# Reading a binder's edge: mutations against THEM4

The target is acyl-coenzyme A thioesterase THEM4 from Actinomycetes, and the sequence below may be one domain of it. Every structure and every effect described here is computed by a structure prediction model; nobody has measured binding.

Target sequence: MTQDDADLLAWIGSDSIGRPMSDGGVTLCGACRPSRECRLGVGREWLADDDVAHFEVTCPRDQEGGPNVAHGGWTAATMDEMLGHVPLLHEQMTVTATLTVNFKKPVPVERPLVARAWIDKIDGSKWFISGELLLLPSRSVLATATGIWIARDPSHFARHEKWLAEQGTGEG

Starting design, the first template: MSREEDKGKKLIYYIRETNEKGDYVVLKVLKDEKDNYTFVLIKSVGGEFKEERYDYKGVTEEEYEELLEKFEKIFEEYFEEISQ

Predicted structure:
């Protein structure tokens, strides 16, 4: 385990750890921890010197919607994942507040894709982030996304659990 | 490298403006736990990337606000320059 992996573990708690990160990568969500493989097909990721994050991604076959085309939900979830990795690449945990996805062209399954994501601005706890999903080799834009991520510390999840328990009792 | 210099610092402020030619300016601020701040101005014109870094030690919140206002004005000037 690298020091970067250990730092992420300490920051988000050990029982929520995803797969180990590649160069410049981040912890995957909890569903991917057992397999140590990104369920959405996100592979290598890194920050360039211009603060643009880059992602290699391939839509898995089982995320097919129409024939050989990614389900729109896969595109949205994957854009959320990749754009949400931007703060993590800067060592800041966030949660998604808003996400808008524009579907430009059909996204093929099992074909090499790349994505780019960048910070539009940081205003207090709000990270405004945009990104694009591109088909290789043409780099035709298949989808774009923009949204707001909110900086949180790991106690955020404990507060959620407490709130949830209060909803179940009815009079909490 | 800027990443090595930035170990232990958090990105607390970021703005970016891009003109119609794809040239851009960035102002970002990194802060460590000892109230040491790094202000970074980035200018990219025609694919050529320039970075300016300014370090300040032991900065109070009031001093940070004053520094930020100063750097925001420089950012605006840089963006005007690349947009001419």
């Amino acid at each position: 385990m690298t020091q970067d992996d250990a730092d992420l573990l300490a920051w988000i708690g050990s029982d929520s750890i995803g797969r180990p990160m590649s160069d410049g990568g981040v912890t995957l969500c909890g569903a991917c921890r057992p397999s140590r493989e990104c369920r959405l097909g996100v592979g290598r990721e890194w920050l360039a010197d211009d603060d643009v994050a880059h992602f290699e991604v391939t839509c898995p076959r089982d995320q097919e919607g129409g024939p050989n085309v990614a389900h729109g939900g896969w595109t949205a979830a994957t854009m959320d994942e990749m754009l949400g990795h931007v703060p993590l690449l800067h060592e800041q945990m966030t949660v998604t507040a808003t996400l808008t996805v524009n579907f430009k062209k059909p996204v093929p399954v099992e074909r090499p894709l790349v994505a780019r994501a960048w910070i539009d601005k940081i205003d207090g706890s709000k990270w405004f982030i945009s990104g694009e999903l591109l088909l290789l080799p043409s780099r035709s834009v298949l989808a774009t996304a923009t949204g707001i991520w909110i900086a949180r510390d790991p106690s955020h999840f404990a507060r959620h659990e407490k709130w949830l328990a209060e909803q179940g009792t009815g009079e909490g | 490298m800027s990443r090595e210099e930035d170990k232990g610092k958090k990105l607390i402020y970021y703005i970016r403006e891009t003109n119609e030619k794809g040239d851009y300016v960035v102002l970002k601020v990194l802060k460590d736990e000892k109230d040491n701040y790094t202000f970074v101005l980035i200018k990219s014109v025609g694919g050529e990337f320039k970075e300016e870094r300014y370090d300040y030690k032991g900065v109070t919140e009031e001093e940070y606000e004053e520094l930020l206002e100063k750097f925001e004005k420089i950012f605006e000037e840089y963006f005007e320059e690349i947009s001419q």

## Y14W

Y14 sits on the binder's first strand. What happens when this tyrosine becomes tryptophan, a larger aromatic?

Prediction: the effect is strongly negative, and the template stays as it is. In the template, Y14 hydrogen-bonds to the target's D51, packs against D51, I119 and I122, and pairs backbone to backbone with I122. W14 keeps the backbone pairing and rests on I119, D120 and I122, but both contacts with D51 are gone. Nearby, the binder's R16 also loses its hydrogen bond to the backbone of D50. A likely reason is that tryptophan brings bulk but does not replace the tyrosine's hydrogen bond to D51.

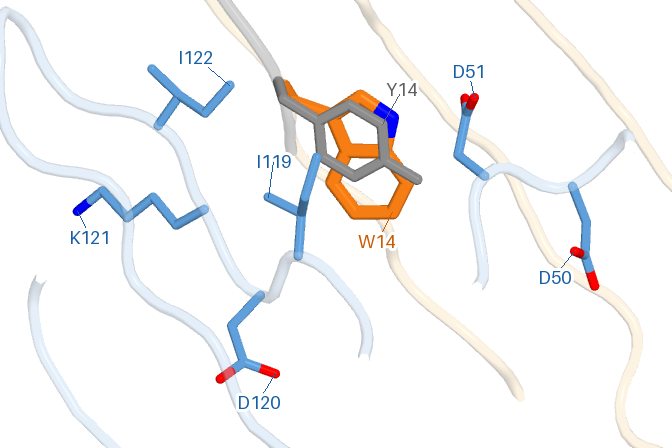
Close-up of Y14W with the old side chain in gray, the new one in orange and the target's residues, including D51, I119 and I122, in blue. Dashes in these pictures mark polar contacts in a single prediction; the description keeps to bonds found in a majority of the models.

## K10W

K10 is also on the first strand. Does a large aromatic side chain serve better here than a flexible, charged one?

Prediction: this mutation underperforms the template in silico, so it is not kept. K10 has only a marginal contact with the target's Q92, and W10 has no lasting contact with the target at all. Elsewhere, the binder's F49 stops packing against D50. The inference is modest: a big hydrophobic side chain is of little use where it finds no partner on the target.

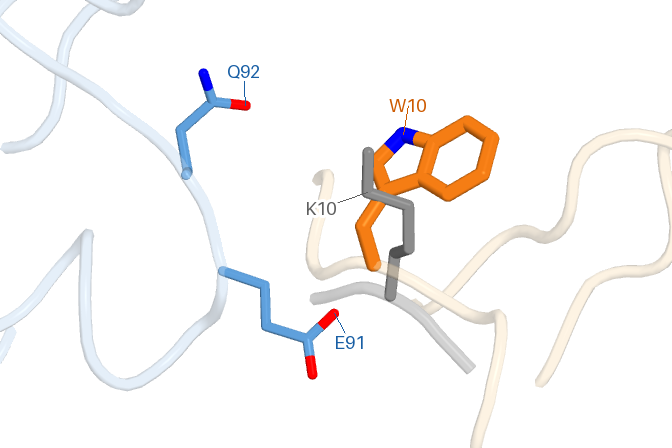
Close-up of K10W, with the target's E91 and Q92 drawn.

## E51I

E51 lies on the binder's fourth strand. What if its negative charge is exchanged for a greasy, branched side chain?

Prediction: binding is improved, and E51I is carried forward into the new template. E51 makes no steady contact with the target, while I51 comes just within reach of D49. The larger changes are at the binder's R16, which now packs on W118 and D120 and hydrogen-bonds to the backbone of I119, though its bond to the backbone of D50 is lost. This part of the target is rich in aspartates, so removing a negative charge from the binder plausibly eases repulsion.

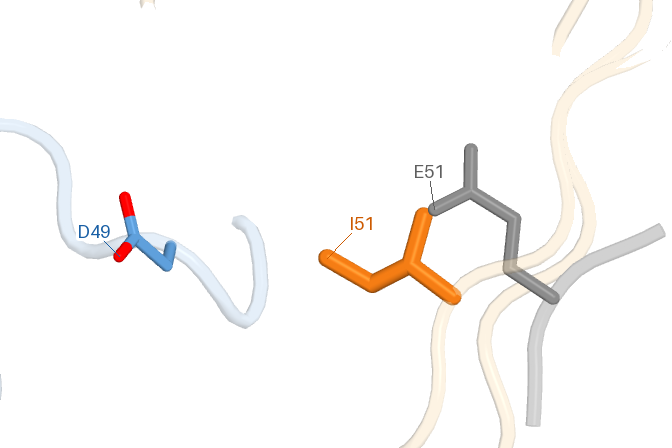
Close-up of E51I, with the target's D49 drawn.

## Y14R

Return to Y14, now in the template that carries E51I. The target's surface here is acidic, so could a positively charged arginine take the tyrosine's place?

Prediction: no, this design is far inferior by the score, and the template stands. Y14 bonds to D51, packs on D51, I119, K121 and I122, and pairs through its backbone with I122. The model does not place R14 with any confidence, so its contacts cannot be read and cannot explain the result. One cautious inference is that a positive charge alone does not stand in for the tyrosine's combination of aromatic ring and hydroxyl.

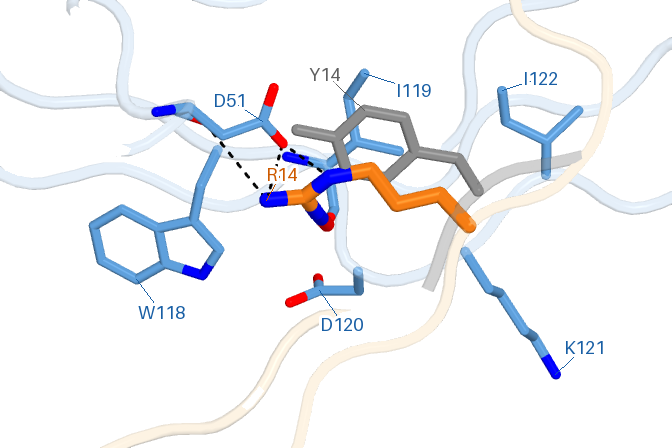
Close-up of Y14R, with the target's D51, I119, K121 and I122 among the residues drawn.

## R16V

R16 is two residues further along the first strand. What does the design lose, or gain, if this long charged side chain becomes a short hydrophobic one?

Prediction: valine is predicted to bind much worse, and R16 is retained. The arginine's side chain hydrogen-bonds to the backbones of D51 and I119 and packs on W118 and D120, while its own backbone pairs with D120. V16 keeps only the packing on D120. The whole pose shifts too: Y14 leaves K121, and both K28 and I42 leave D51. Valine has no polar group in its side chain, so it cannot replace the arginine's hydrogen bonds, which probably accounts for part of the loss.

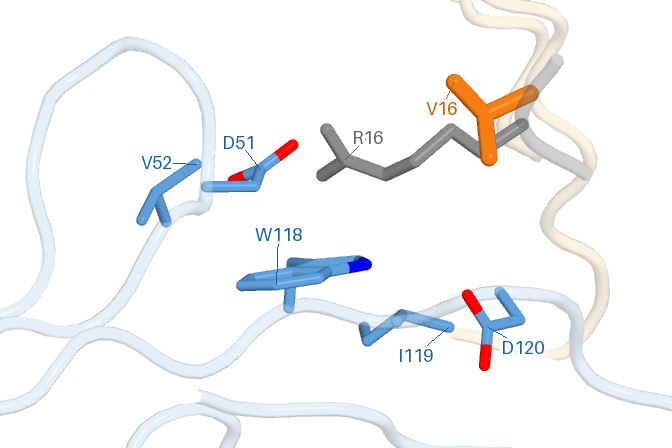
Close-up of R16V, with the target's D51, W118, I119 and D120 among the residues drawn.

## R16W

If valine is too small to fill the space, would tryptophan, with its broad surface, do better at R16?

Prediction: this design also falls far below the template, which is unchanged. Here the packing survives: W16 lies against W118 and D120, adds V52, and keeps the backbone pairing with D120. What disappears is the pair of side-chain hydrogen bonds to the backbones of D51 and I119. The inference is that more packing does not make up for those lost polar contacts.

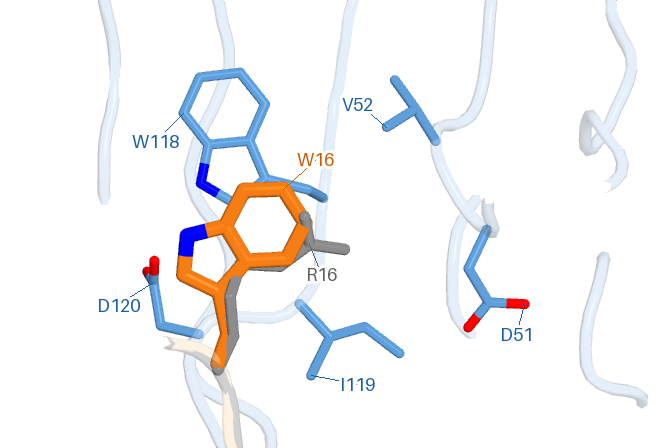
Close-up of R16W, with the target's V52, W118 and D120 among the residues drawn.

## K28A

K28 is on the binder's second strand. How much does the design depend on this lysine, if alanine removes nearly all of the side chain?

Prediction: the effect is negative, and the mutation is dropped. K28 forms a salt bridge with the target's D51 and packs against it, whereas A28 has no steady contact with the target. The binder's I42 also lets go of D51. The simplest reading is electrostatic: a positive charge that was paired with an aspartate is gone.

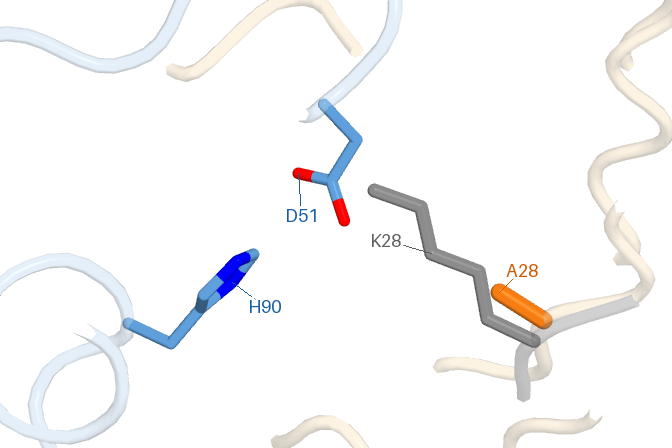
Close-up of K28A, with the target's D51 and H90 drawn.

## S2I

S2 sits in the loop at the very start of the binder. Can a small polar residue near the chain's end be usefully replaced by isoleucine?

Prediction: yes, the mutation outperforms the template in silico and joins E51I in the new one. S2 has no steady contact with the target, but I2 packs against E91. Two other contacts appear: the backbone of the binder's G8 hydrogen-bonds to E91, and I51 now packs on D49. Isoleucine's greater size offers more surface for packing, though the contacts do not show how much of the gain comes from I2 itself.

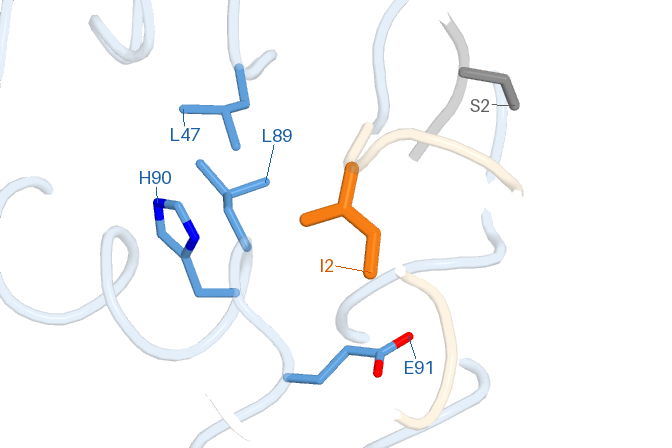
Close-up of S2I, with the old binder laid onto the new pose and the target's L47, L89, H90 and E91 drawn.

## R3G

R3 is the next residue in the same loop. What if its side chain is removed altogether by a change to glycine?

Prediction: binding is reduced, and the template keeps its arginine. R3 only grazes the target's D49, and G3 has no steady contact. There are gains elsewhere, as M1 packs on L89 and Y24 hydrogen-bonds to D50, but G8 loses its backbone hydrogen bond to E91. Losing a positive charge close to an acidic stretch is one plausible cause.

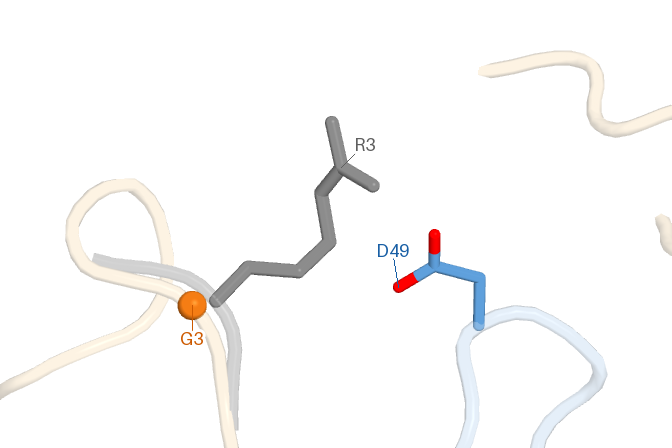
Close-up of R3G, with the target's D49 drawn.

## K9H

K9 closes the loop just before the first strand. Will histidine, shorter and less reliably charged, do the lysine's job?

Prediction: histidine is inferior by the score, and K9 stays. The lysine has a slight contact with the target's E91, and H9 has no lasting one. The backbone hydrogen bond from G8 to E91 is lost as well. Since E91 is acidic, a weaker positive charge nearby may be part of the reason.

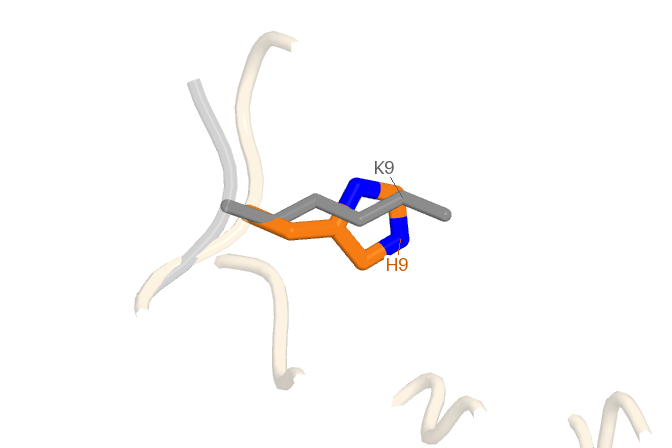
Close-up of K9H, with no target residue close enough to be drawn.

## I15A

I15 is on the first strand, between Y14 and R16. Does its bulk matter as much as its neighbors' side chains?

Prediction: binding is essentially unchanged, so the template is left alone. I15 has only faint contacts with the target's D120 and K121, and A15 keeps the faint one with D120. Elsewhere the changes go both ways: I2 gains packing on H90, and I51 loses its packing on D49. A side chain that does little at the interface can apparently be trimmed at little cost.

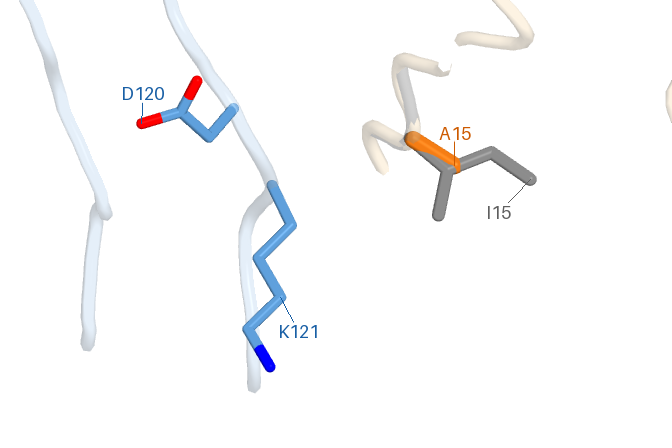
Close-up of I15A, with the target's D120 and K121 drawn.

## Y14V

Back to Y14 once more. Is a compact hydrophobic residue enough, given how much of the surroundings is greasy?

Prediction: valine is predicted to bind worse, and the tyrosine remains. V14 still packs on I119, K121 and I122 and still pairs through its backbone with I122, but both the hydrogen bond to D51 and the packing on it vanish. Around it, Y24 and I42 gain contacts with D50, while G8 loses E91, R16 loses the backbone of D51, and Y24 loses the backbone of D50. Valine cannot form the side-chain hydrogen bond, which fits the reduced score.

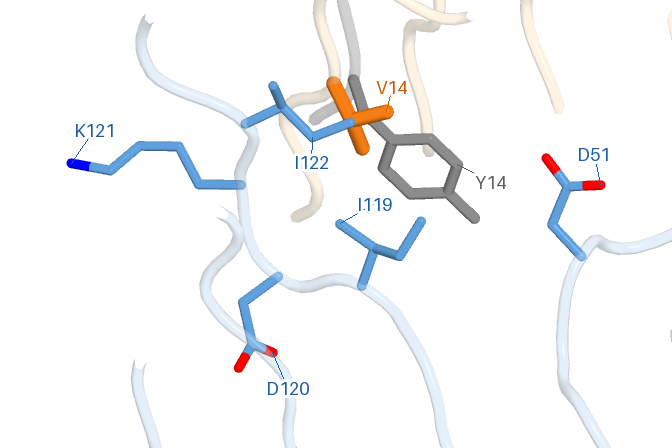
Close-up of Y14V, with the target's D51, I119, K121 and I122 among the residues drawn.

## K9E

What if the charge at K9 is reversed rather than weakened?

Prediction: the design underperforms the template and is set aside. The lysine's slight contact with E91 is gone, and E9 has no steady contact in its place. G8 again loses its backbone hydrogen bond to E91, and I51 no longer packs on D49. Two negative charges near each other repel, so glutamate is a poor match for a neighborhood containing E91.

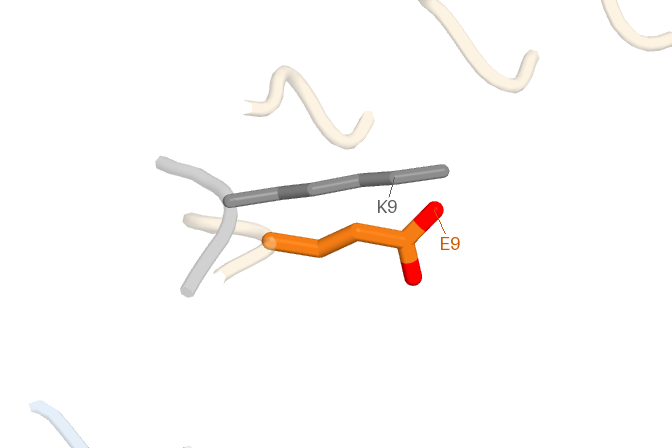
Close-up of K9E, with no target residue close enough to be drawn.

## I2F

The template now has isoleucine at position 2. Would a larger, aromatic side chain reach further?

Prediction: the effect is negative, and I2 is kept. F2 does reach toward different residues, the target's I17, L89 and H90, but it only skims them, and the packing on E91 is lost. The backbone hydrogen bond from G8 to E91 goes too. Extra size seems to help only if it settles into firm contact.

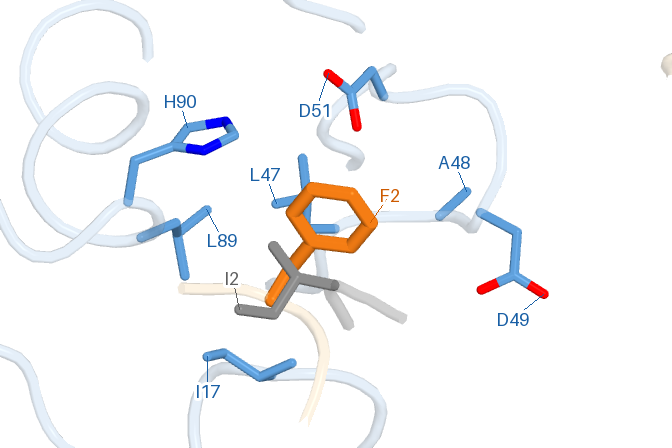
Close-up of I2F, with the target's I17, L89 and H90 among the residues drawn.

## L11Q

L11 is on the first strand. Could glutamine, similar in length but polar, add a hydrogen bond without giving up the packing?

Prediction: the score falls, and the leucine stays. Yet Q11 does just what the question hopes for, packing on the target's H90, I122 and W127 as L11 does and hydrogen-bonding to H90 as well. I2 also gains packing on H90. Against this, R16 loses its bond to the backbone of D51, and I51 loses D49. Perhaps a polar side chain is less at home beside I122 and W127; the contacts at this position do not explain the drop.

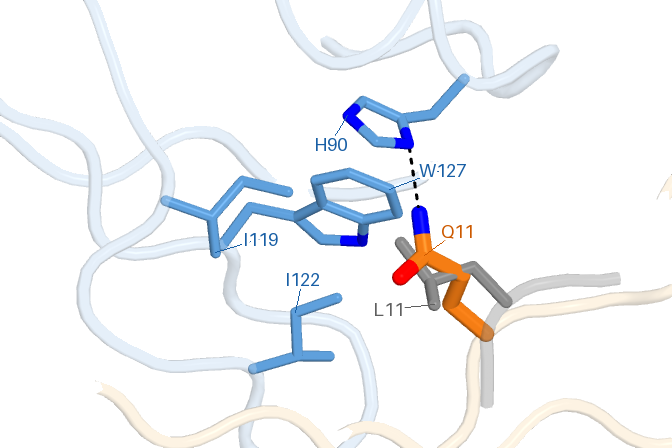
Close-up of L11Q, with the target's H90, I119, I122 and W127 drawn.

## R16H

Can histidine, which is both polar and aromatic, replace R16?

Prediction: it is predicted to bind worse than the template, which keeps its arginine. H16 holds the packing on W118 and D120 and the backbone pairing with D120, but not the side-chain hydrogen bonds to the backbones of D51 and I119. I2 gains H90, and Y24 gains contacts with D50 and V52, while G8 loses E91. Histidine is shorter than arginine, which may be why those two bonds are missing.

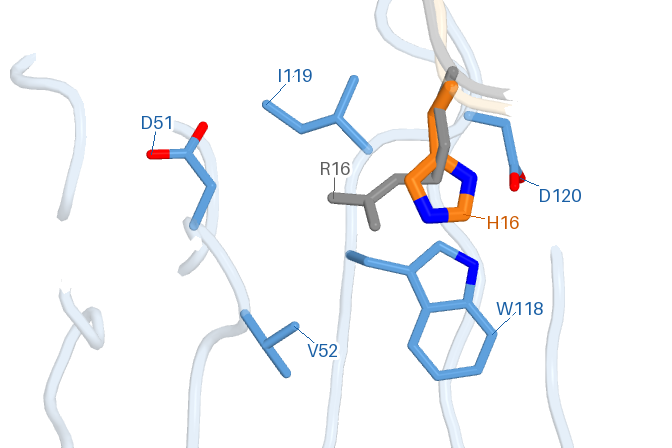
Close-up of R16H, with the target's D51, W118, I119 and D120 among the residues drawn.

## I42R

I42 is on the binder's third strand. With aspartates close by, does an arginine improve on isoleucine?

Prediction: binding is strongly reduced, and the mutation is not adopted. I42 packs on the target's D51. R42 instead hydrogen-bonds to the backbone of D49 and packs on D50, which looks attractive on its own. But G8 loses E91, R16 loses the backbone of D51, and Y24 loses the backbone of D50. The likely inference is that the arginine's new contacts do not repay those lost around it.

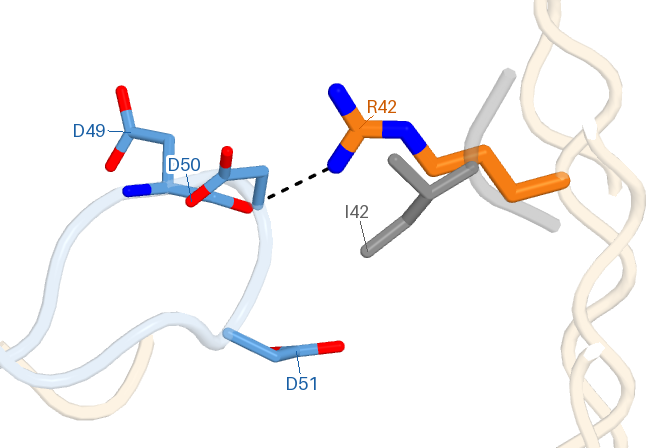
Close-up of I42R, with the target's D49, D50 and D51 drawn.

## The best design: E51I + S2I

The best design overall is the starting design with E51I + S2I, and it is predicted to bind far better than the start.

Final design: MIREEDKGKKLIYYIRETNEKGDYVVLKVLKDEKDNYTFVLIKSVGGEFKIERYDYKGVTEEEYEELLEKFEKIFEEYFEEISQ

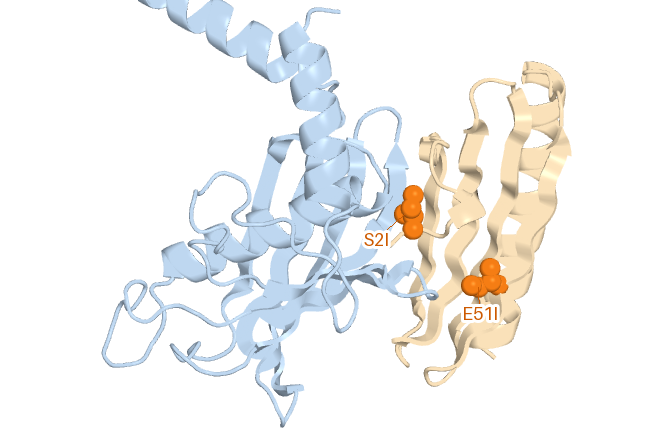
The whole final complex, with the target in pale blue, the binder in pale orange and the side chains that differ from the start shown as orange spheres.

## What this target wants from a binder

The predictions favor a first strand that combines packing with hydrogen bonds. Position 14 calls for tyrosine: tryptophan, arginine and valine all score lower, and the two that can be read both lose D51. Position 16 calls for arginine, whose side chain bonds to the target's backbone at D51 and I119. Tryptophan and histidine keep its packing without those bonds and still score lower. Position 11 favors a hydrophobic leucine beside H90, I122 and W127, while position 15 tolerates trimming to alanine.

Around the target's acidic residues, positive charge is favored at particular places: K28 opposite D51, and, with less certainty, R3 near D49 and K9 near E91. It is not a general remedy, since arginine fails at both 14 and 42. Position 42 favors isoleucine over arginine.

At positions 2 and 51, isoleucine is favored over the original serine and glutamate, and at position 2 over phenylalanine as well. The backbone bond from G8 to E91 is missing from many of the weaker designs, but it always goes along with other changes, so its own worth is unproven.

What to avoid, by these predictions, is negative charge facing the acidic stretch, bulk that finds no firm partner, and any swap that gains packing at the expense of the hydrogen bonds made by Y14 and R16.